# A nanobody against a BolA family regulator

The target was a BolA family transcriptional regulator from Pseudomonadota.

Target sequence: MLEKIKTILTENFNPTHLEVEDDSYRHRNHAGAKEHGGGHYNVIVVSHKFEGLNSLKRHRLVNAALKGDFESNAIHALAIKAHTPDEWSQHNKPLEG

Starting nanobody, numbered sequentially along the chain: EVQLVESGGGLVQTGDSLRLSCAASGSISFIFMMAWFRQAPGKQRELVARVFSDGDTNYADFAKVRFTISRDTAKQTVYLQMSSLRPEDTAVYYCAVLDVDGMYWGQGTQVTVSS

The two are predicted to dock like this:
Amino acid sequence: MLEKIKTILTENFNPTHLEVEDDSYRHRNHAGAKEHGGGHYNVIVVSHKFEGLNSLKRHRLVNAALKGDFESNAIHALAIKAHTPDEWSQHNKPLEG
Amino acid sequence: EVQLVESGGGLVQTGDSLRLSCAASGSISFIFMMAWFRQAPGKQRELVARVFSDGDTNYADFAKVRFTISRDTAKQTVYLQMSSLRPEDTAVYYCAVLDVDGMYWGQGTQVTVSS
Repeated sequence: MLEKIKTILTENFNPTHLEVEDDSYRHRNHAGAKEHGGGHYNVIVVSHKFEGLNSLKRHRLVNAALKGDFESNAIHALAIKAHTPDEWSQHNKPLEG
Repeated sequence: EVQLVESGGGLVQTGDSLRLSCAASGSISFIFMMAWFRQAPGKQRELVARVFSDGDTNYADFAKVRFTISRDTAKQTVYLQMSSLRPEDTAVYYCAVLDVDGMYWGQGTQVTVSS
């Protein structure tokens, strides 16, 4: 599943940086987990294509690219960080230090 | 919610040109990317070309010289101009669109290139 998510996000966003983490095991025992059946994933997508788009639109586009996997229950939850390269380089610098 | 209608496929001879069209309609919010993929019998579907809302394009290596993708934003239509066609270009060509509400695929159009 991780490689499928990476492939889809690469094909749709042409990222300069991409991280995908399977966090499903930490969420396995949540009260709703047995009704979902799908995995929990954390993604960081850094792309010039997000320039001029607000955070809500970026989040919707990432979810839209993976909509089929939500509908098939391959993905239950997706935590998204979607940045431009400029934003990403600022987030990675020690602030005031 | 987004409907894609492909056209322009057919049977042609080696060296011929074809122009594929794909018109998007329905409940369109914001089309971020439009793309062409192809699938030959017994092979995996592969990207041919894509165009983003900012006008930037990417091509597969096999398509860089012979194929051109373009977009008419007013018509919500993407085109694939194919030239110098070869028998190995024979495939079903699929249109794909990434909108904020989902990723959508056309039914495909057959391109057959005879020797």

All structures and binding effects here were predicted from modelled interfaces, not measured.

## CDR1, CDR2 and the target's Lys49

We begin with M33Y+F52N. The binder's Met33, in CDR1, rested against target Asn12, and its Phe52, in CDR2, against target Lys49. This mutant was predicted to underperform the incumbent, our starting design, by a wide margin. It had no reliable pose, perhaps because asparagine offered the lysine's hydrocarbon stem too little surface.

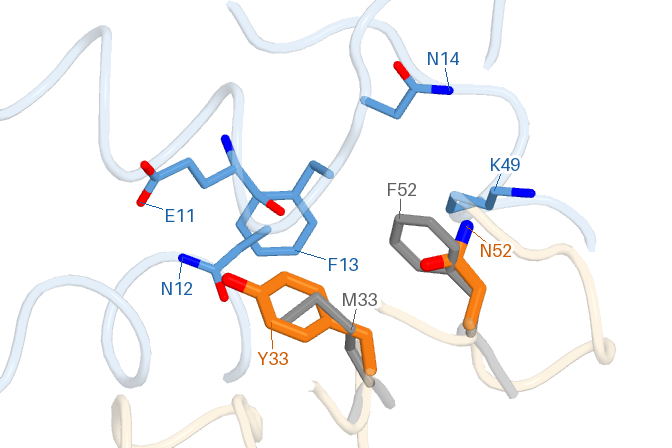
M33Y+F52N overlaid on the incumbent's pose near target Asn12 and Lys49, with old side chains gray, new ones orange and target residues blue. Each close-up shows one of several predicted models, with close polar atoms joined by dashes; only those that persist from model to model count as bonds in the text.

Next came F52Y+D56N+G102D. Alongside Phe52, the binder's Asp56 formed a salt bridge with target Lys49, while Gly102 in CDR3 grazed target Ala64. Introducing these mutations was predicted to lower binding sharply. No dependable pose emerged, and neutralizing the aspartate was one plausible cause.

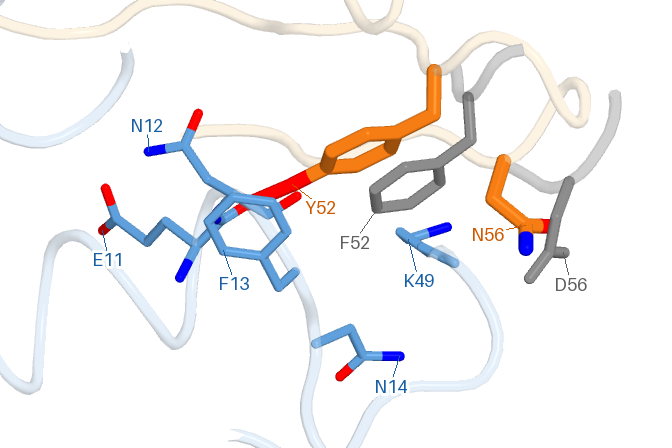
F52Y and D56N near target Asn14 and Lys49.

We tried F30G+D56S, changing that same aspartate and a CDR1 ring that lay against target Leu53 and Lys57. Binding dropped steeply, per the model, which could not place the binder with confidence. Losing either the charge or the ring might have been responsible.

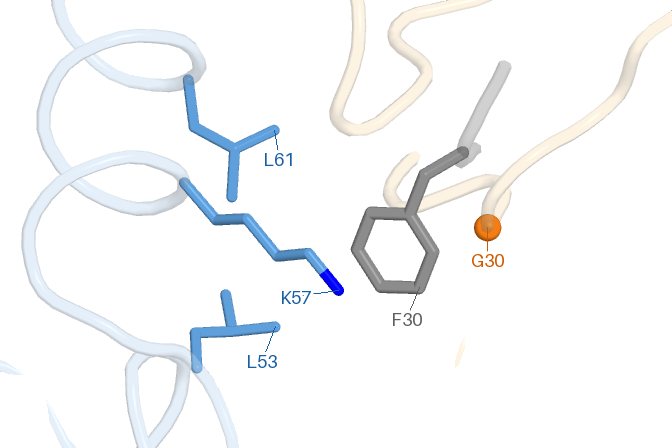
F30G near target Leu53, Lys57 and Leu61.

F30Y+F32W altered Phe30 and its CDR1 neighbor Phe32, which nestled among target Phe13, Lys49, Leu53 and Leu61. This binder was predicted to underperform the incumbent. Tyr30 additionally reached target Leu61, and Trp32 hydrogen-bonded to the target's Asn12 backbone but left Leu53. Meanwhile, binder Met33 and Arg50 let go of target Asn12 and Glu11, respectively, so the larger rings may have nudged their neighbors away.

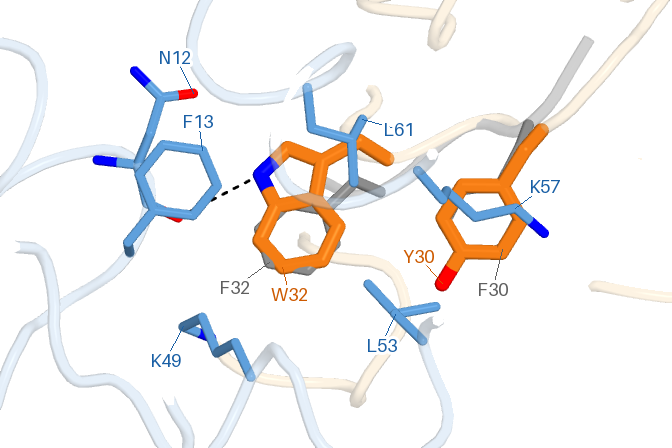
F30Y+F32W near target Asn12, Phe13, Leu53 and Leu61.

## CDR3 and the hydrophobic patch

F32M+D101W paired Phe32, on that largely hydrophobic patch, with CDR3's Asp101, the salt-bridge partner of target Arg60. Introducing them was expected to weaken binding greatly. The pose was uncertain, but giving up both a rigid ring and a charge pair seemed a likely cause.

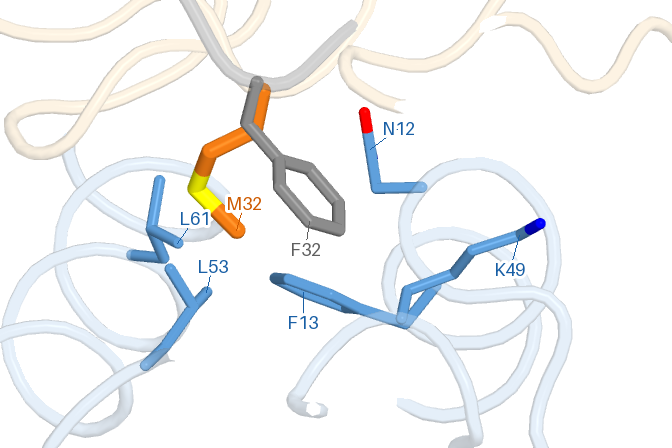
F32M overlaid on the incumbent's pose near target Phe13, Leu53 and Leu61.

Staying in CDR3, we tried L98T+M103H+Y104W. Leu98 sat against target Asn12, Phe13, Ala64 and Ala65, Met103 only brushed that area, and Tyr104 made no lasting contact. Modelled binding fell a long way, with no trustworthy pose. Threonine may have been too short and polar to replace the leucine.

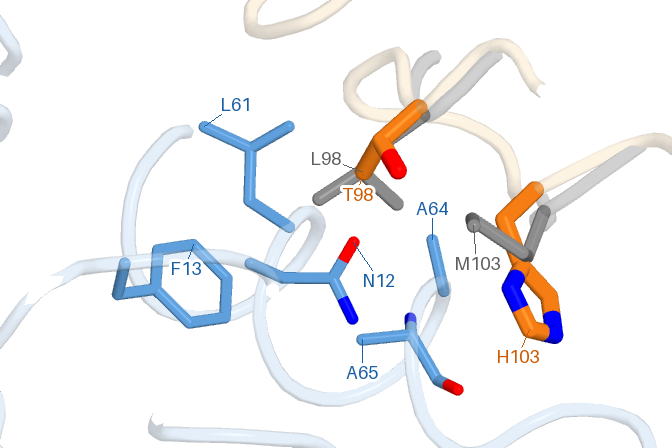
L98T and M103H overlaid on the incumbent's pose near target Phe13, Ala64 and Ala65.

## Around the target's Glu11 and Asn12

F32E+R50S changed Phe32 together with CDR2's Arg50, which leaned on target Glu11 and hydrogen-bonded to the backbone there and at Thr10. The mutant was predicted to fall far short of the incumbent. No convincing pose was found; burying a carboxylate among hydrophobic side chains was probably costly.

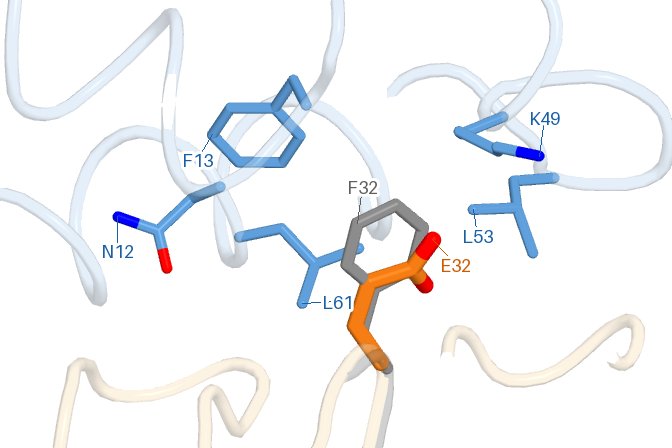
F32E overlaid on the incumbent's pose near target Phe13, Leu53 and Leu61.

M33R+R50N+M103N revisited the binder's Met33 on target Asn12, Arg50 on target Glu11, and the loosely engaged Met103. Introducing these was predicted to raise binding, and the mutant became the incumbent. Arg33 hydrogen-bonded to target Asn12, Asn50 kept the bond to the target's Glu11 backbone, and Asn103 settled on target Ala65, although binder Phe30 left target Lys57. Arginine plausibly suited the polar Asn12 better than methionine had, but no mutation could be credited alone.

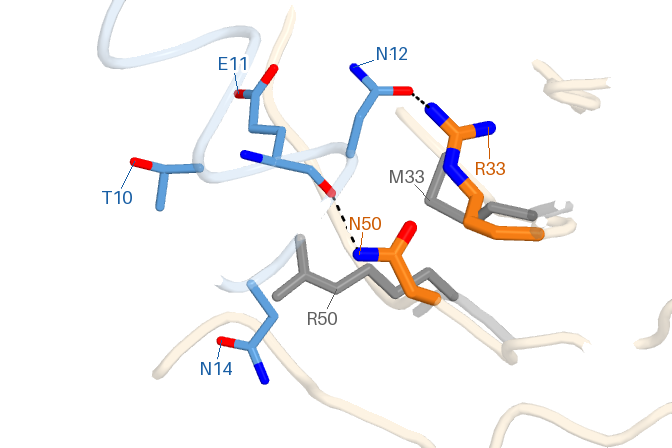
M33R and R50N near target Thr10, Glu11 and Asn12.

## Across the three loops

From this new base we tried F32D+N58T+V100Q. Phe32 still occupied its patch, CDR2's Asn58 skimmed target Asn14, and CDR3's Val100 lay against target Lys57 and Arg60. Binding plunged, per the model, and the pose was unresolved. As with glutamate, a charge at position 32 probably clashed with its greasy surroundings.

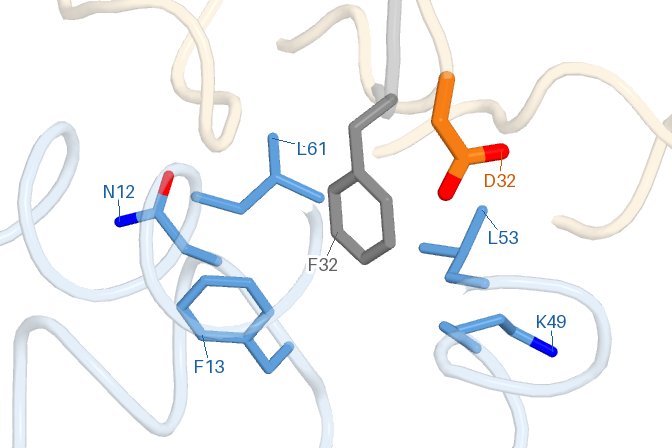
F32D overlaid on the incumbent's pose near target Phe13, Leu53 and Leu61.

F30T+R33N+D56Y replaced the binder's ring on target Leu53, its hydrogen-bond donor to target Asn12 and an acidic partner of target Lys49. This binder was predicted to trail the incumbent badly. Without a credible pose, we could only suspect that shortening Arg33 and uncharging Asp56 both contributed.

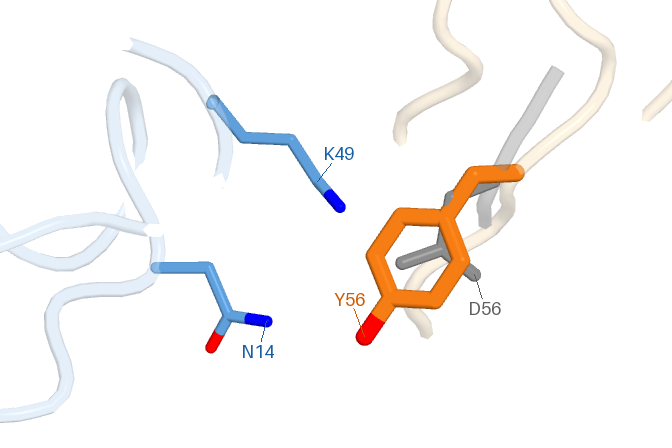
D56Y overlaid on the incumbent's pose near target Asn14 and Lys49.

In F30R+L98I+D99Y, the outgoing Phe30 touched target Leu53, Leu98 spanned target Asn12, Phe13, Leu61, Ala64 and Ala65, and Asp99 made only glancing contact. Introducing the set was expected to cut binding heavily. The model settled on no firm pose. Isoleucine, branched near the backbone like threonine, may have fitted poorly, or Arg30 may have been repelled by the target's nearby lysines.

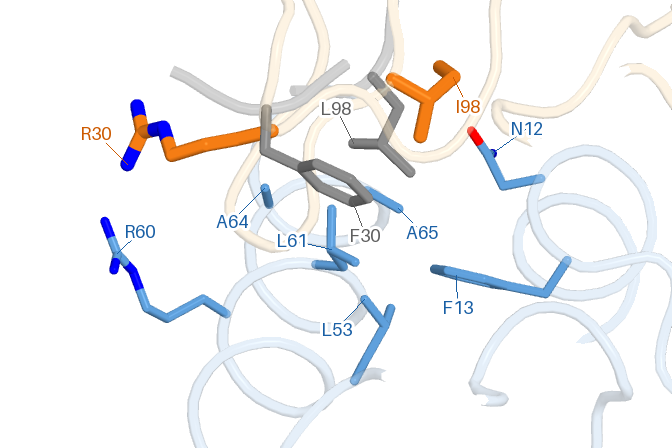
F30R and L98I overlaid on the incumbent's pose near target Phe13, Leu53 and Leu61.

We then tried F32I+V100I+N103Y, changing the ring on the hydrophobic patch, the valine beside target Lys57 and Arg60, and the asparagine on target Ala65. Computed binding dropped sharply. Ile32 retained only target Leu61, and Ile100 traded target Arg60 for Leu61. Tyr103 spread across target Ala64, Ala65, Gly68 and Asp69, hydrogen-bonding to the last. Those peripheral gains apparently could not repay the packing lost at the center.

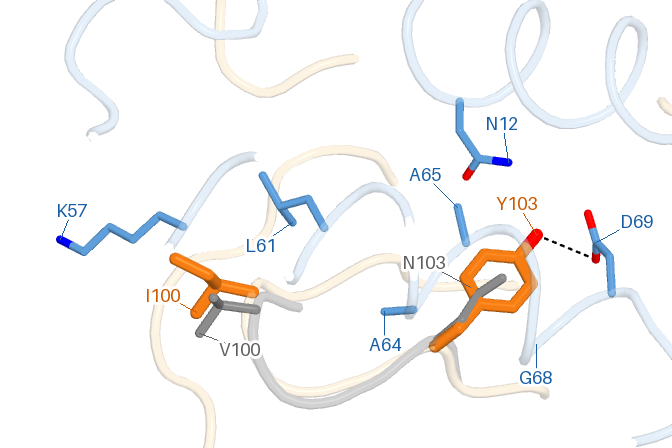
V100I and N103Y near target Lys57, Leu61, Ala65 and Asp69.

## The flanks of the patch

F52W+N103K changed Phe52, now against target Phe13, Asn14 and Lys49, and Asn103, still on target Ala65. This mutant was predicted to outbind the incumbent, and replaced it. Trp52 lay against target Asn12, Asn14 and Lys49 and hydrogen-bonded to the Asn12 backbone, while Lys103 formed a salt bridge with target Asp69. Either could have helped. Tryptophan combines a broad face with a ring NH, a geometry that neither asparagine nor tyrosine offers.

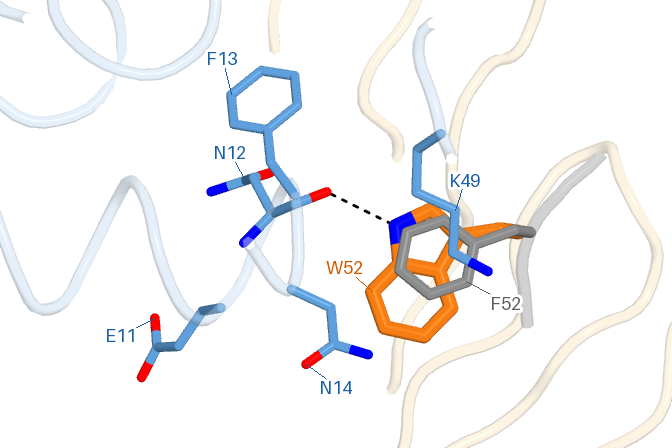
F52W near target Asn12, Asn14 and Lys49.

V100Y+K103V followed, with Val100 then touching target Lys57, Arg60 and Leu61, and Lys103 paired with target Asp69. Introducing them was predicted to strengthen binding, giving us a new incumbent. Tyr100 kept the same partners, Val103 rested on target Ala65, and the backbone of binder Asp101 gained a hydrogen bond to target Lys67. Binder Phe30 left target Leu53, and binder Asp54 stopped packing against target Lys49 but kept its salt bridge. The tyrosine ring may have covered the long basic side chains more fully; the bridge to Asp69 was evidently dispensable.

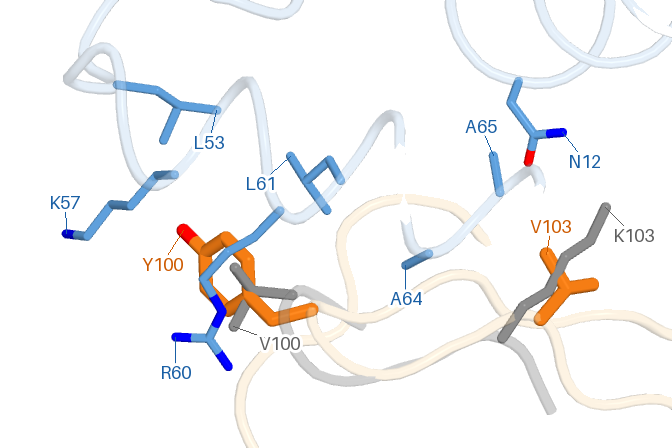
V100Y+K103V near target Lys57, Arg60, Leu61 and Ala65.

## The hydrophobic patch and its polar rim

We tried F32M+R33F, with Phe32 on target Phe13, Lys49 and Leu61, and Arg33 bonded to target Asn12. Binding fell steeply, per the model, and no secure pose appeared. Phenylalanine could not supply the arginine's hydrogen bond, and methionine may again have been a poor substitute for a ring.

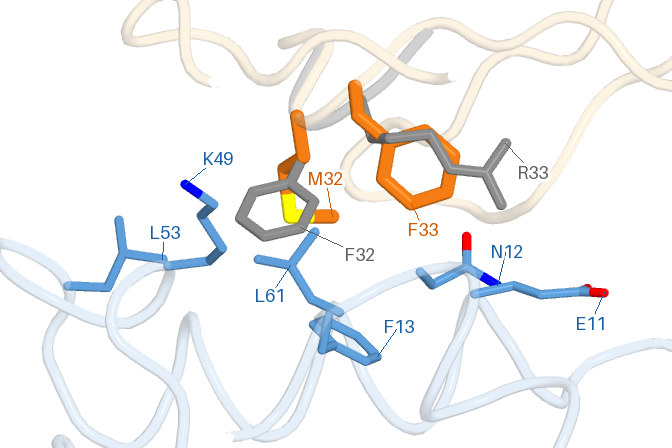
F32M+R33F overlaid on the incumbent's pose near target Asn12, Phe13 and Leu61.

F32A+D54N+D101T altered Phe32 and the binder aspartates paired with target Lys49 and Arg60. The mutant was predicted to underperform the incumbent severely. Ala32 reached only target Leu61, Asn54 had no stable partner, and Thr101 kept just the backbone bond to target Lys67. Nearby contacts shuffled, but the lost ring and salt bridges were the likelier explanation.

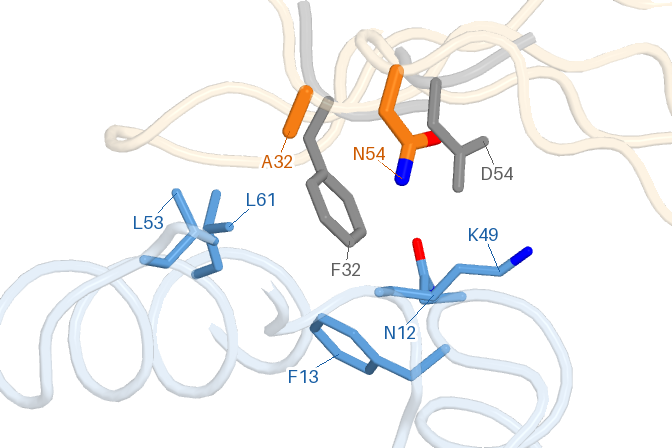
F32A and D54N near target Phe13, Lys49 and Leu61.

In D54Y+V103A, the old aspartate bridged to target Lys49 and the old valine sat on target Ala65. Introducing this pair was predicted to lower binding. Tyr54 merely grazed target Glu51, and Ala103 hardly reached target Ala64 and Gly68. Binder Trp105 gained a hydrogen bond to target Asp69, but binder Asp56 lost its packing on target Lys49, and binder Asp101 its bond to target Lys67. Both flanks seemed to have loosened.

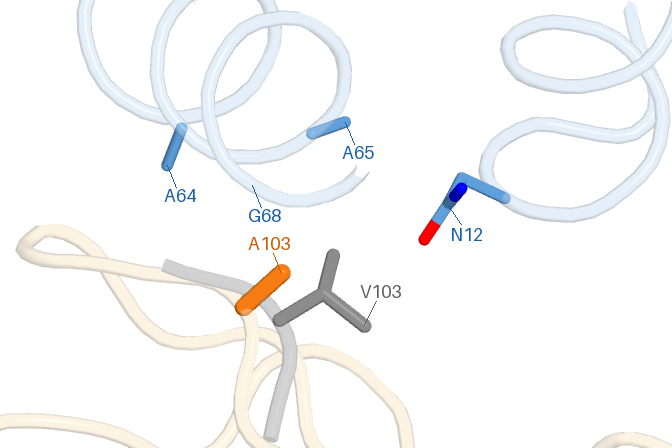
V103A near target Ala64, Ala65 and Gly68.

## What this target wants

The best design carried M33R+R50N+F52W+V100Y+M103V. It was predicted to bind far better than the start, with a confidently modelled interface.

Final sequence: EVQLVESGGGLVQTGDSLRLSCAASGSISFIFRMAWFRQAPGKQRELVANVWSDGDTNYADFAKVRFTISRDTAKQTVYLQMSSLRPEDTAVYYCAVLDYDGVYWGQGTQVTVSS

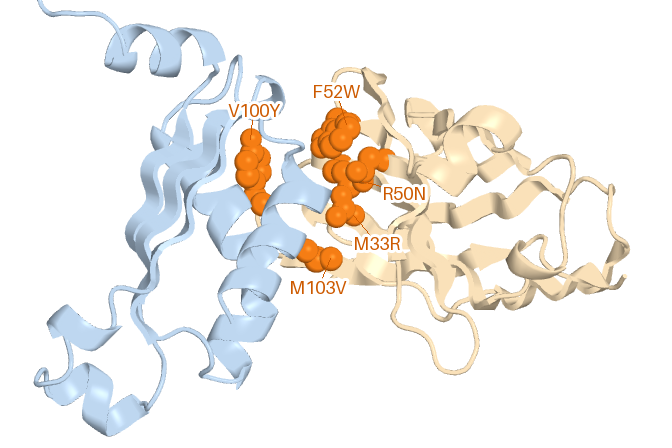
The final complex, with the target pale blue, the binder pale orange and side chains that differ from the start as orange spheres.

The predictions favored a hydrophobic center: binder Phe32 on target Phe13 and Leu61, and binder Leu98 reaching from those residues to target Ala64 and Ala65. Every mutant that replaced either fared worse, though always with other mutations present.

Around it, they favored the binder's Asp54 and Asp56 facing target Lys49, and its Asp101 facing target Arg60. Hydrogen-bond donors suited target Glu11 and Asn12, supplied by binder Arg33, Asn50 and Trp52, with framework Phe37 and Leu47 also resting on Glu11. An aromatic ring at binder position 100 suited target Lys57, Arg60 and Leu61. Position 103 was more permissive, with asparagine, lysine and valine each appearing in an improved design.

The predictions argued against charging or resizing binder position 32, putting threonine or isoleucine at 98, neutralizing those aspartates, or trading central packing for contacts at the edge.